Side-chain replacements in a minibinder against archaeal ribosomal protein eL19

Target, large ribosomal subunit protein eL19: MNLSAQRRLAARALKCGENRVFMDPFMSSEISTAITMRDINGLINSGVIKKRYATGISRSRAKMIHEQKKKGRRSGPGTRKGVGSAHQDPKETWITHIRSIRAFLKKLRDKQIIDTAVYQTYYALAKGGNFKNTGQLKRYMQDKGVLKKEKAQKSKK

Starting binder, 92 residues: DEEEEEEEEKYQEMARLIIINLLYGIRMGYRLLSPEQRRRLEEEVREFIRKAEALAEAEEISKEEVERIFNFADELFEKLEQALIEDIRRNQ

Structure prediction before any mutation:
Amino acid sequence: MNLSAQRRLAARALKCGENRVFMDPFMSSEISTAITMRDINGLINSGVIKKRYATGISRSRAKMIHEQKKKGRRSGPGTRKGVGSAHQDPKETWITHIRSIRAFLKKLRDKQIIDTAVYQTYYALAKGGNFKNTGQLKRYMQDKGVLKKEKAQKSKK
Amino acid sequence: DEEEEEEEEKYQEMARLIIINLLYGIRMGYRLLSPEQRRRLEEEVREFIRKAEALAEAEEISKEEVERIFNFADELFEKLEQALIEDIRRNQ
């Protein structure tokens, strides 16, 4: 599939070279439907298209990782954790993620910790793939100061 | 006046952010579908994308328009979820 036109548009939007444009390989069909700069900006905002790390930074990091592999420092537990994640089906991962986000945000709204506007905003952000899990979503919401404290509550103990 | 204009600008930015992220989420779910399920949902997904993109380009986006597109997306997310569940069952 030829995405050279999309890569050129994305490079312009990201203000970087074409070699620094990351395009999600699983979404190449959707990327191919992008014709305008507005289409490309939408893909960038949703994270489908991103700017790669700078080559200089990546080169330095790759050299450091290579040297640590020679000393055996990178053959340990980090590799095993990656294998565990590789067993999950992308379809199941998507479904689990969607359900947990929906349940978490609906609970916050039902407890009146967030109002409808906040609910819609973070629902959309989560559906856009900006959060790995509900823990990350919760921390982000706390940092933004959108979570109301429960008020007039009595001791449950 | 200036505080009111700033609030309107912030609202418009938020509305566009909602729409853009809903667009991404729908495309993500649709992409995961089998060819059979993609064919089933293609018309609805394309309709959502057309409406959402048009709304994101509008000079002003009303609260009612955001609520309508949000509800459309929410309903479509449920259809995508069920279609993905069917795909998983068929691969067993």

The site centered on two helical stretches of the target, one presenting Lys91, Trp94, Ile95, Arg99 and Arg102, the other running from Tyr119 to Gly128, with Asn130 in the loop beyond. It thus combined aromatic and aliphatic surface with positive charges, and the binder met it with helices 1 and 3. All structures and binding outcomes below were computed, and none was measured. Each mutant was built on and compared with the template, meaning the best design up to that point.

1. R31W/E67Q left predicted binding about the same, and the template was kept. Binder position 31, in helix 1, made no lasting target contact as either Arg or Trp. In helix 3, Gln67 formed a hydrogen bond to target Gln120, which Glu67 had only grazed, and the pose shifted without net benefit.

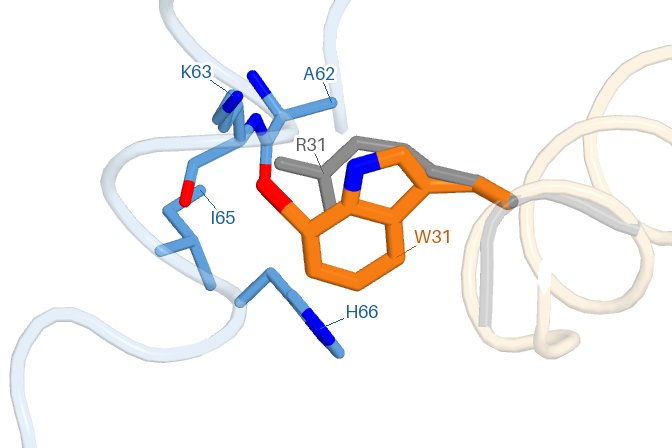
R31W near target Ala62, Lys63, Ile65 and His66, with the old side chain gray, the new one orange and target residues blue. Only one of the repeated predictions is pictured each time, with dashes for its possible hydrogen bonds; the text follows the consensus of the predictions, so the two can differ.

2. N21A/M28F was strongly disfavored by the calculation. In helix 1, Asn21 had rested against target Ala124, Leu125 and Gly128 and hydrogen-bonded to Asn130, while Met28 had brushed target Trp94. The mutant could not be placed reliably. Losing the Asn21 amide was a plausible cause, although the bulkier Phe28 could also have contributed.

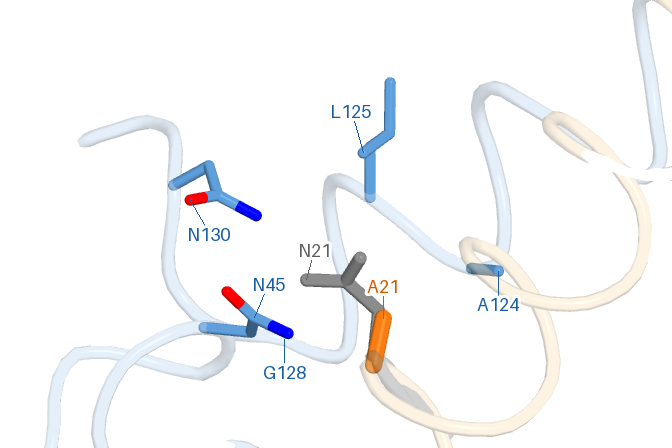
N21A overlaid on the earlier pose, with target Asn45, Ala124, Leu125, Gly128 and Asn130.

3. Y24F/L84W was predicted to diminish binding sharply. Binder Phe24 lay against target Gly128, as Tyr24 had. In helix 3, Trp84 kept the leucine's contacts with target Lys91, Trp94 and Ile95, adding Glu92 and a hydrogen bond to the Lys91 backbone. However, the pose moved and binder Ile88 lost Lys91, suggesting that the indole was too large to fit without disturbing its neighbors.

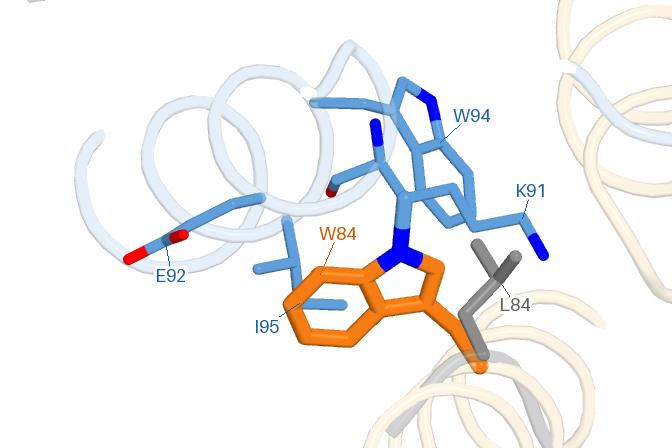
L84W with target Lys91, Glu92, Trp94 and Ile95.

4. With Y24H/R31L, predicted affinity was essentially unchanged, so the starting design remained the template. Despite a shift in pose, binder His24 took over the tyrosine's contact with target Gly128, and Leu31, like Arg31, found no steady partner. The Gly128 contact apparently did not require tyrosine.

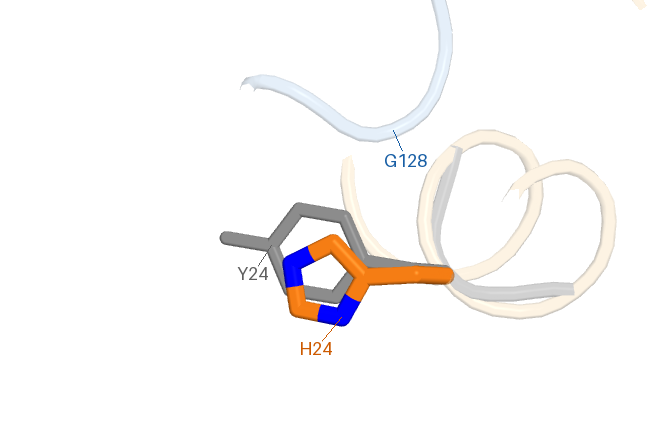
Y24H with target Gly128.

5. F70N/D74F was far inferior by the score. In helix 3, Phe70 had nestled against target Tyr119, Gln120 and Tyr123, and Asp74 had hydrogen-bonded to Tyr123. No reliable pose emerged for the mutant. Exchanging aromatic and polar character between these adjacent helical turns probably spoiled both interactions, though their separate costs were unknown.

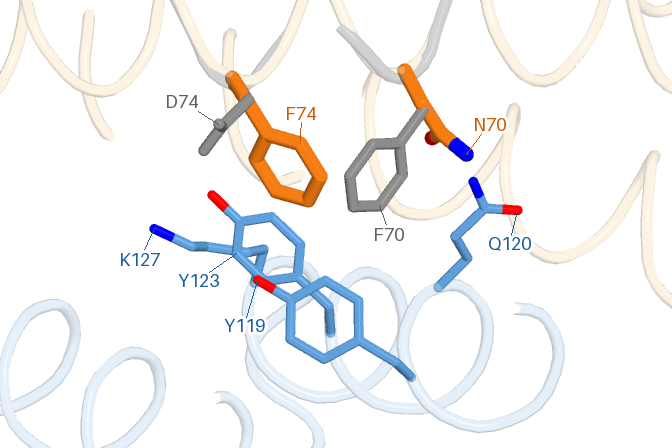
F70N/D74F overlaid on the earlier pose, with target Tyr119, Gln120, Tyr123 and Lys127.

6. Y24R/R38K was predicted to boost binding and became the template. Binder Arg24 touched target Gly128 more lightly than Tyr24 had, and position 38, in helix 2, had no stable contact before or after. New packing appeared elsewhere: binder Arg16 met target Tyr53, and binder Arg68 and Phe72 met target Phe26. This wider footprint may have helped, but contacts at the replaced positions did not explain the gain.

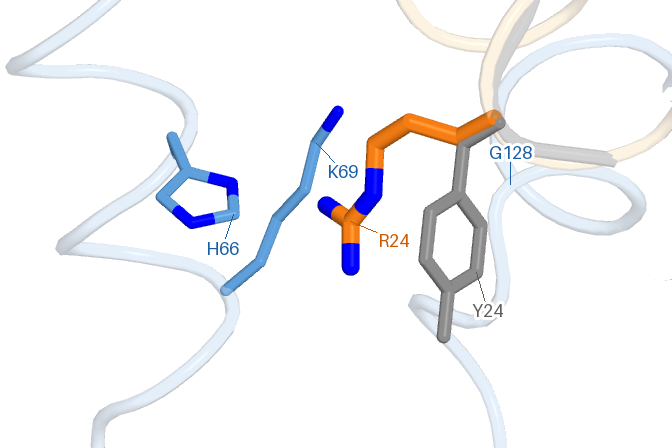
Y24R with target His66, Lys69 and Gly128.

7. Predicted affinity decreased with E65R/L84F. In helix 3, Glu65 had formed a salt bridge with target Lys50 while lying near the like-charged Asp24; Arg65 held no steady contact. Binder Phe84 retained the leucine's partners, target Lys91, Trp94 and Ile95. Binder Arg16, Glu59 and Arg68 lost their respective links to target Tyr53, Lys51 and Asp24. Either the charge reversal or the larger ring could have been responsible.

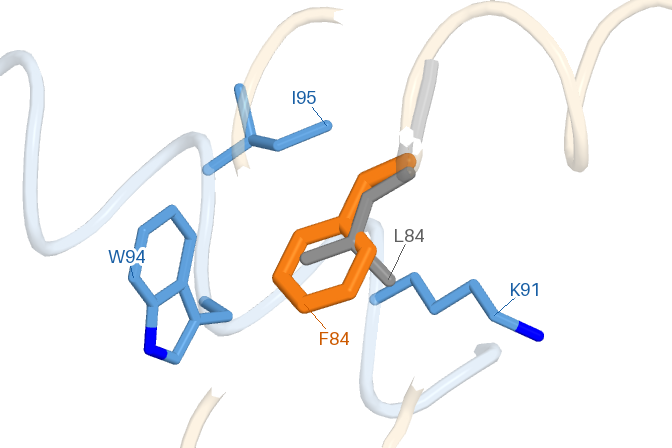
L84F with target Lys91, Trp94 and Ile95.

8. E65R/E78P was expected to hurt binding. This time binder Arg65 paired with target Asp24 and lay against Phe26, replacing the bridge to Lys50, while binder Arg16, Glu59 and Glu60 lost target contacts. Pro78 gave up the glutamate's marginal contact with target Arg102. Proline lacks a backbone amide hydrogen and may have distorted helix 3, although E65R had now appeared in two disfavored mutants.

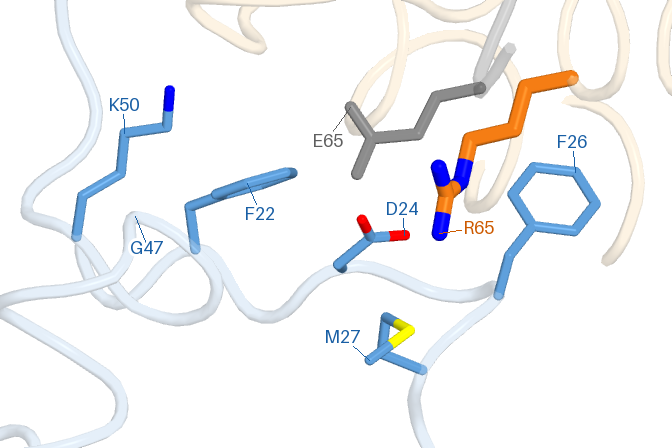
E65R with target Phe22, Asp24, Phe26, Met27, Gly47 and Lys50.

9. E67D/F77T was favored by the calculation, and both helix 3 replacements were carried forward. The shorter Asp67 turned a glancing contact with target Gln120 into a hydrogen bond. Phe77 had covered target Trp94, Tyr123 and Lys127, whereas Thr77 engaged only Lys127, through packing and a hydrogen bond. Binder Asp74 switched from Tyr123 to a salt bridge with that lysine, which suggested that polar partners suited it better than a ring. Elsewhere, binder Arg16 and Ile20 reached target Arg61 and Gln68, while binder Glu81 left target Ile95.

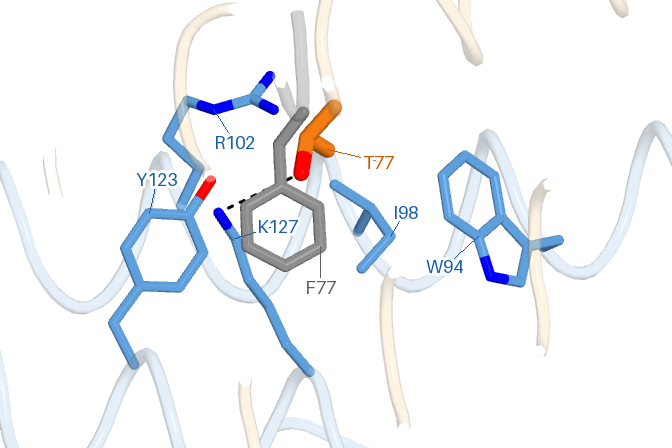
F77T with target Trp94, Ile98, Arg102, Tyr123 and Lys127.

10. K51R/E60T made little difference to predicted binding and was not adopted. Binder Lys51, in helix 2, had leaned on target Pro25 and Phe26, and binder Glu60, in a loop, had made a backbone hydrogen bond to target Lys50. These contacts vanished in a shifted pose, along with those to target Arg61 and Gln68, so this periphery appeared to contribute little.

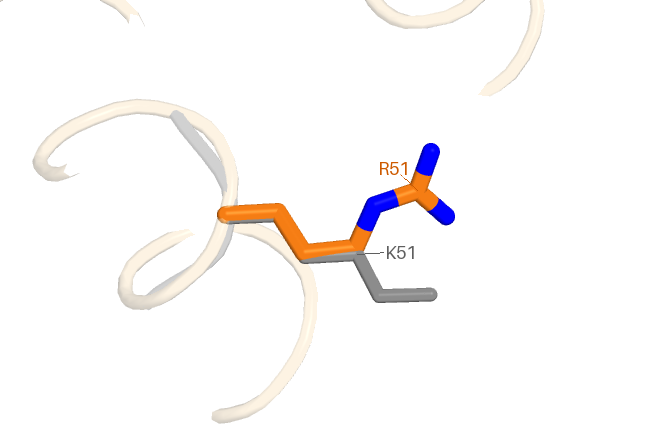
K51R, with no target residue near enough to be drawn.

11. R46D/I85E was superior by the score and became the template. In helix 3, Ile85 had only skimmed target Ile95 and Arg99, whereas Glu85 formed a salt bridge with Arg99. Position 46, in helix 2, had no steady partner in either form. The new ion pair was the likeliest explanation, but both replacements made the binder more negative, which may also have suited this basic target.

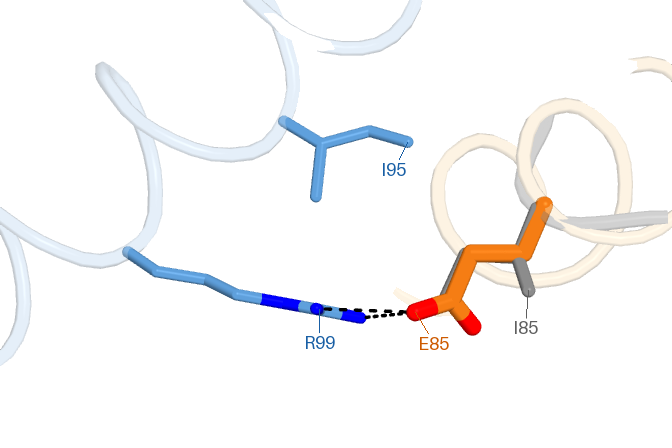
I85E with target Ile95 and Arg99.

12. E4P/T77F was disfavored by the calculation. Binder position 4 stayed clear of the target. The restored Phe77 again covered target Trp94, Tyr123 and Lys127 but could not hydrogen-bond to the lysine, and binder Asp74 abandoned its Lys127 salt bridge for Tyr123. This reversal supported a role for Thr77 in mutant 9, though a cost from proline early in helix 1 could not be excluded.

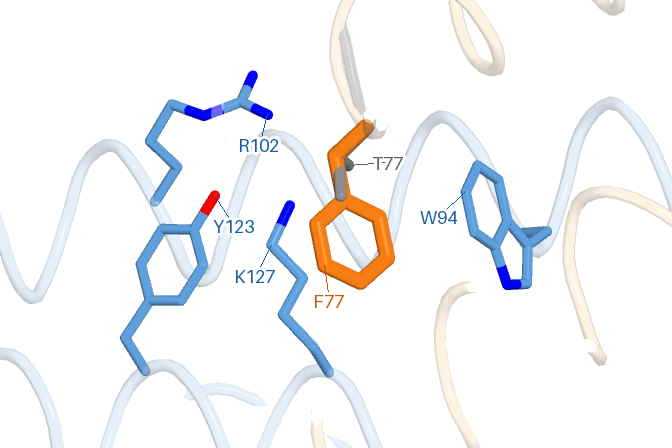
T77F with target Trp94, Arg102, Tyr123 and Lys127.

13. For G25F/E81K, predicted affinity decreased greatly. In helix 1, Phe25 pressed against target Trp94, Ile98 and Lys127, where glycine had made little contact, and binder Thr77 lost its packing against Lys127. In helix 3, Glu81 had bridged target Arg99 and Arg102; Lys81 instead lay on Ile95 and brought a positive charge near Arg99. Binder Asp74 and Glu78 picked up Arg102, but repulsion, crowding by Phe25 or both presumably outweighed this.

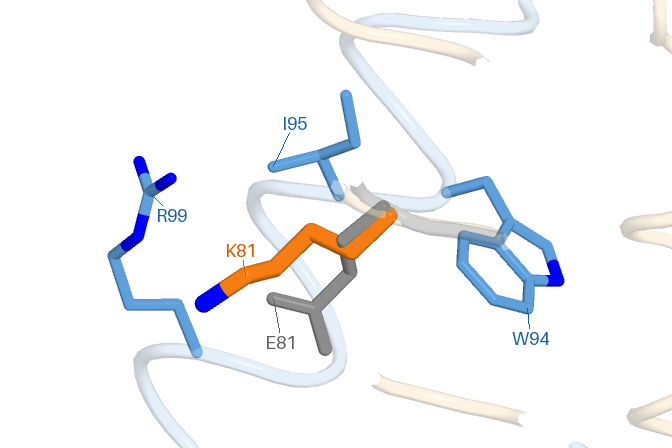
E81K with target Trp94, Ile95 and Arg99.

14. E6I/K10Q was neutral in the calculation, and the template stood. Neither position, early in binder helix 1, engaged the target before or after, consistent with the lack of effect.

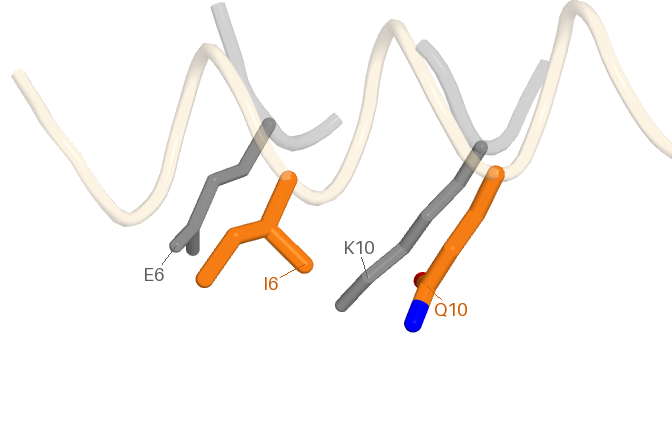
E6I/K10Q, with no target residue near enough to be drawn.

15. K10E/T77M was expected to hurt binding severely. Binder position 10 again had no target partner. Met77 lay against target Trp94 and Lys127 but lacked the threonine's hydrogen bond to the lysine. Since position 10 had tolerated glutamine, the missing hydroxyl at 77 seemed the more probable cause.

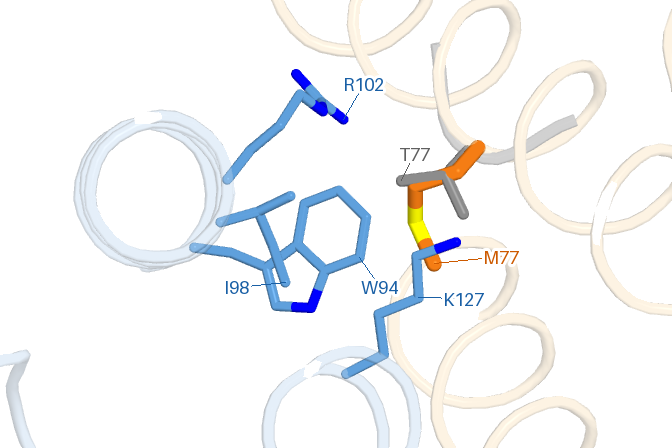
T77M with target Trp94, Ile98, Arg102 and Lys127.

16. D74N/L80M was about level with the template by the score and was not retained. Binder Asn74 replaced the salt bridge to target Lys127 with a hydrogen bond, and Met80, also in helix 3, rested on target Trp94 as Leu80 had. Keeping a polar partner at 74 and a hydrophobic one at 80 apparently sufficed.

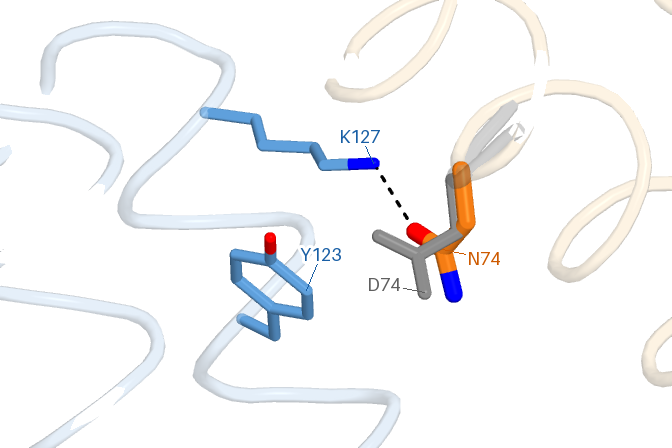
D74N with target Tyr123 and Lys127.

17. V66M/T77V was predicted to diminish binding greatly. In helix 3, Met66 lost the valine's faint contact with target Gln120. Val77 still lay against target Lys127 but made no hydrogen bond. Valine has nearly the shape of threonine, with a methyl in place of the hydroxyl, so the result pointed to that hydroxyl, although Met66 was not tested alone.

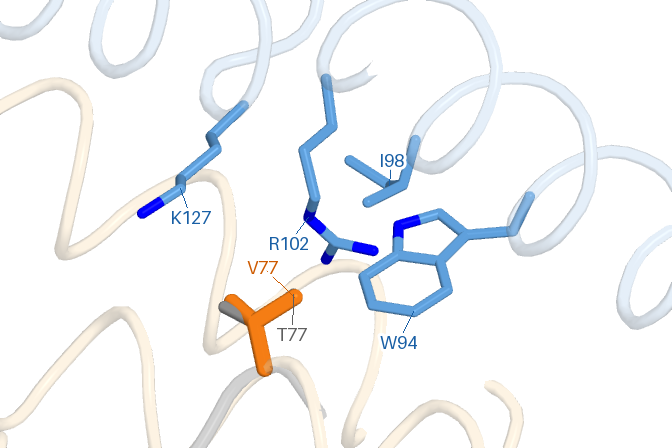
T77V with target Trp94, Ile98, Arg102 and Lys127.

The best design was mutant 11, carrying Y24R/R38K/R46D/E67D/F77T/I85E. It was far superior to the starting design by the score, and its interface was predicted with confidence.

Final binder: DEEEEEEEEKYQEMARLIIINLLRGIRMGYRLLSPEQKRRLEEEVDEFIRKAEALAEAEEISKEEVDRIFNFADELTEKLEQALEEDIRRNQ

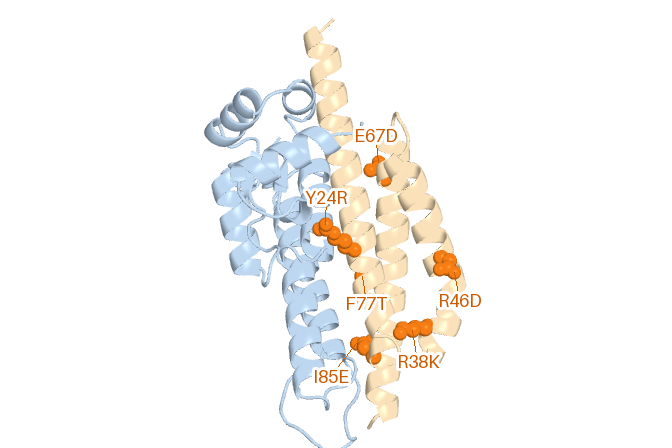
The final complex, with the target pale blue, the binder pale orange and side chains that differ from the start as orange spheres.

Overall, the predictions favored a binder that covered the target's nonpolar surface and gave its basic residues polar partners. On helix 1, Leu17, Ile18 and Leu22 lay around target Ala124 and Leu125, Asn21 hydrogen-bonded to target Asn130, and Leu32 reached target Trp94. Helix 3 supplied aromatic Phe70 for target Tyr119 and Tyr123, and aliphatic Leu80, Leu84 and Ile88 for the target stretch from Lys91 to Ile95. Its acidic Glu81, Glu85 and Asp87 met the target's Arg99, Arg102 and Lys91, and Asp67 hydrogen-bonded to target Gln120. Target Lys127 was best served by the small, hydroxyl-bearing binder Thr77, with Asp or Asn at 74.

Because replacements came in pairs, preferences at single positions remained inferences. The calculations argued against hydrophobic residues at binder position 77, aromatic bulk at 84, positive charge at 81 or 65, proline within helix 3, and removal of Asn21 or Phe70. Added packing did not rescue predicted binding when these central polar contacts were lost.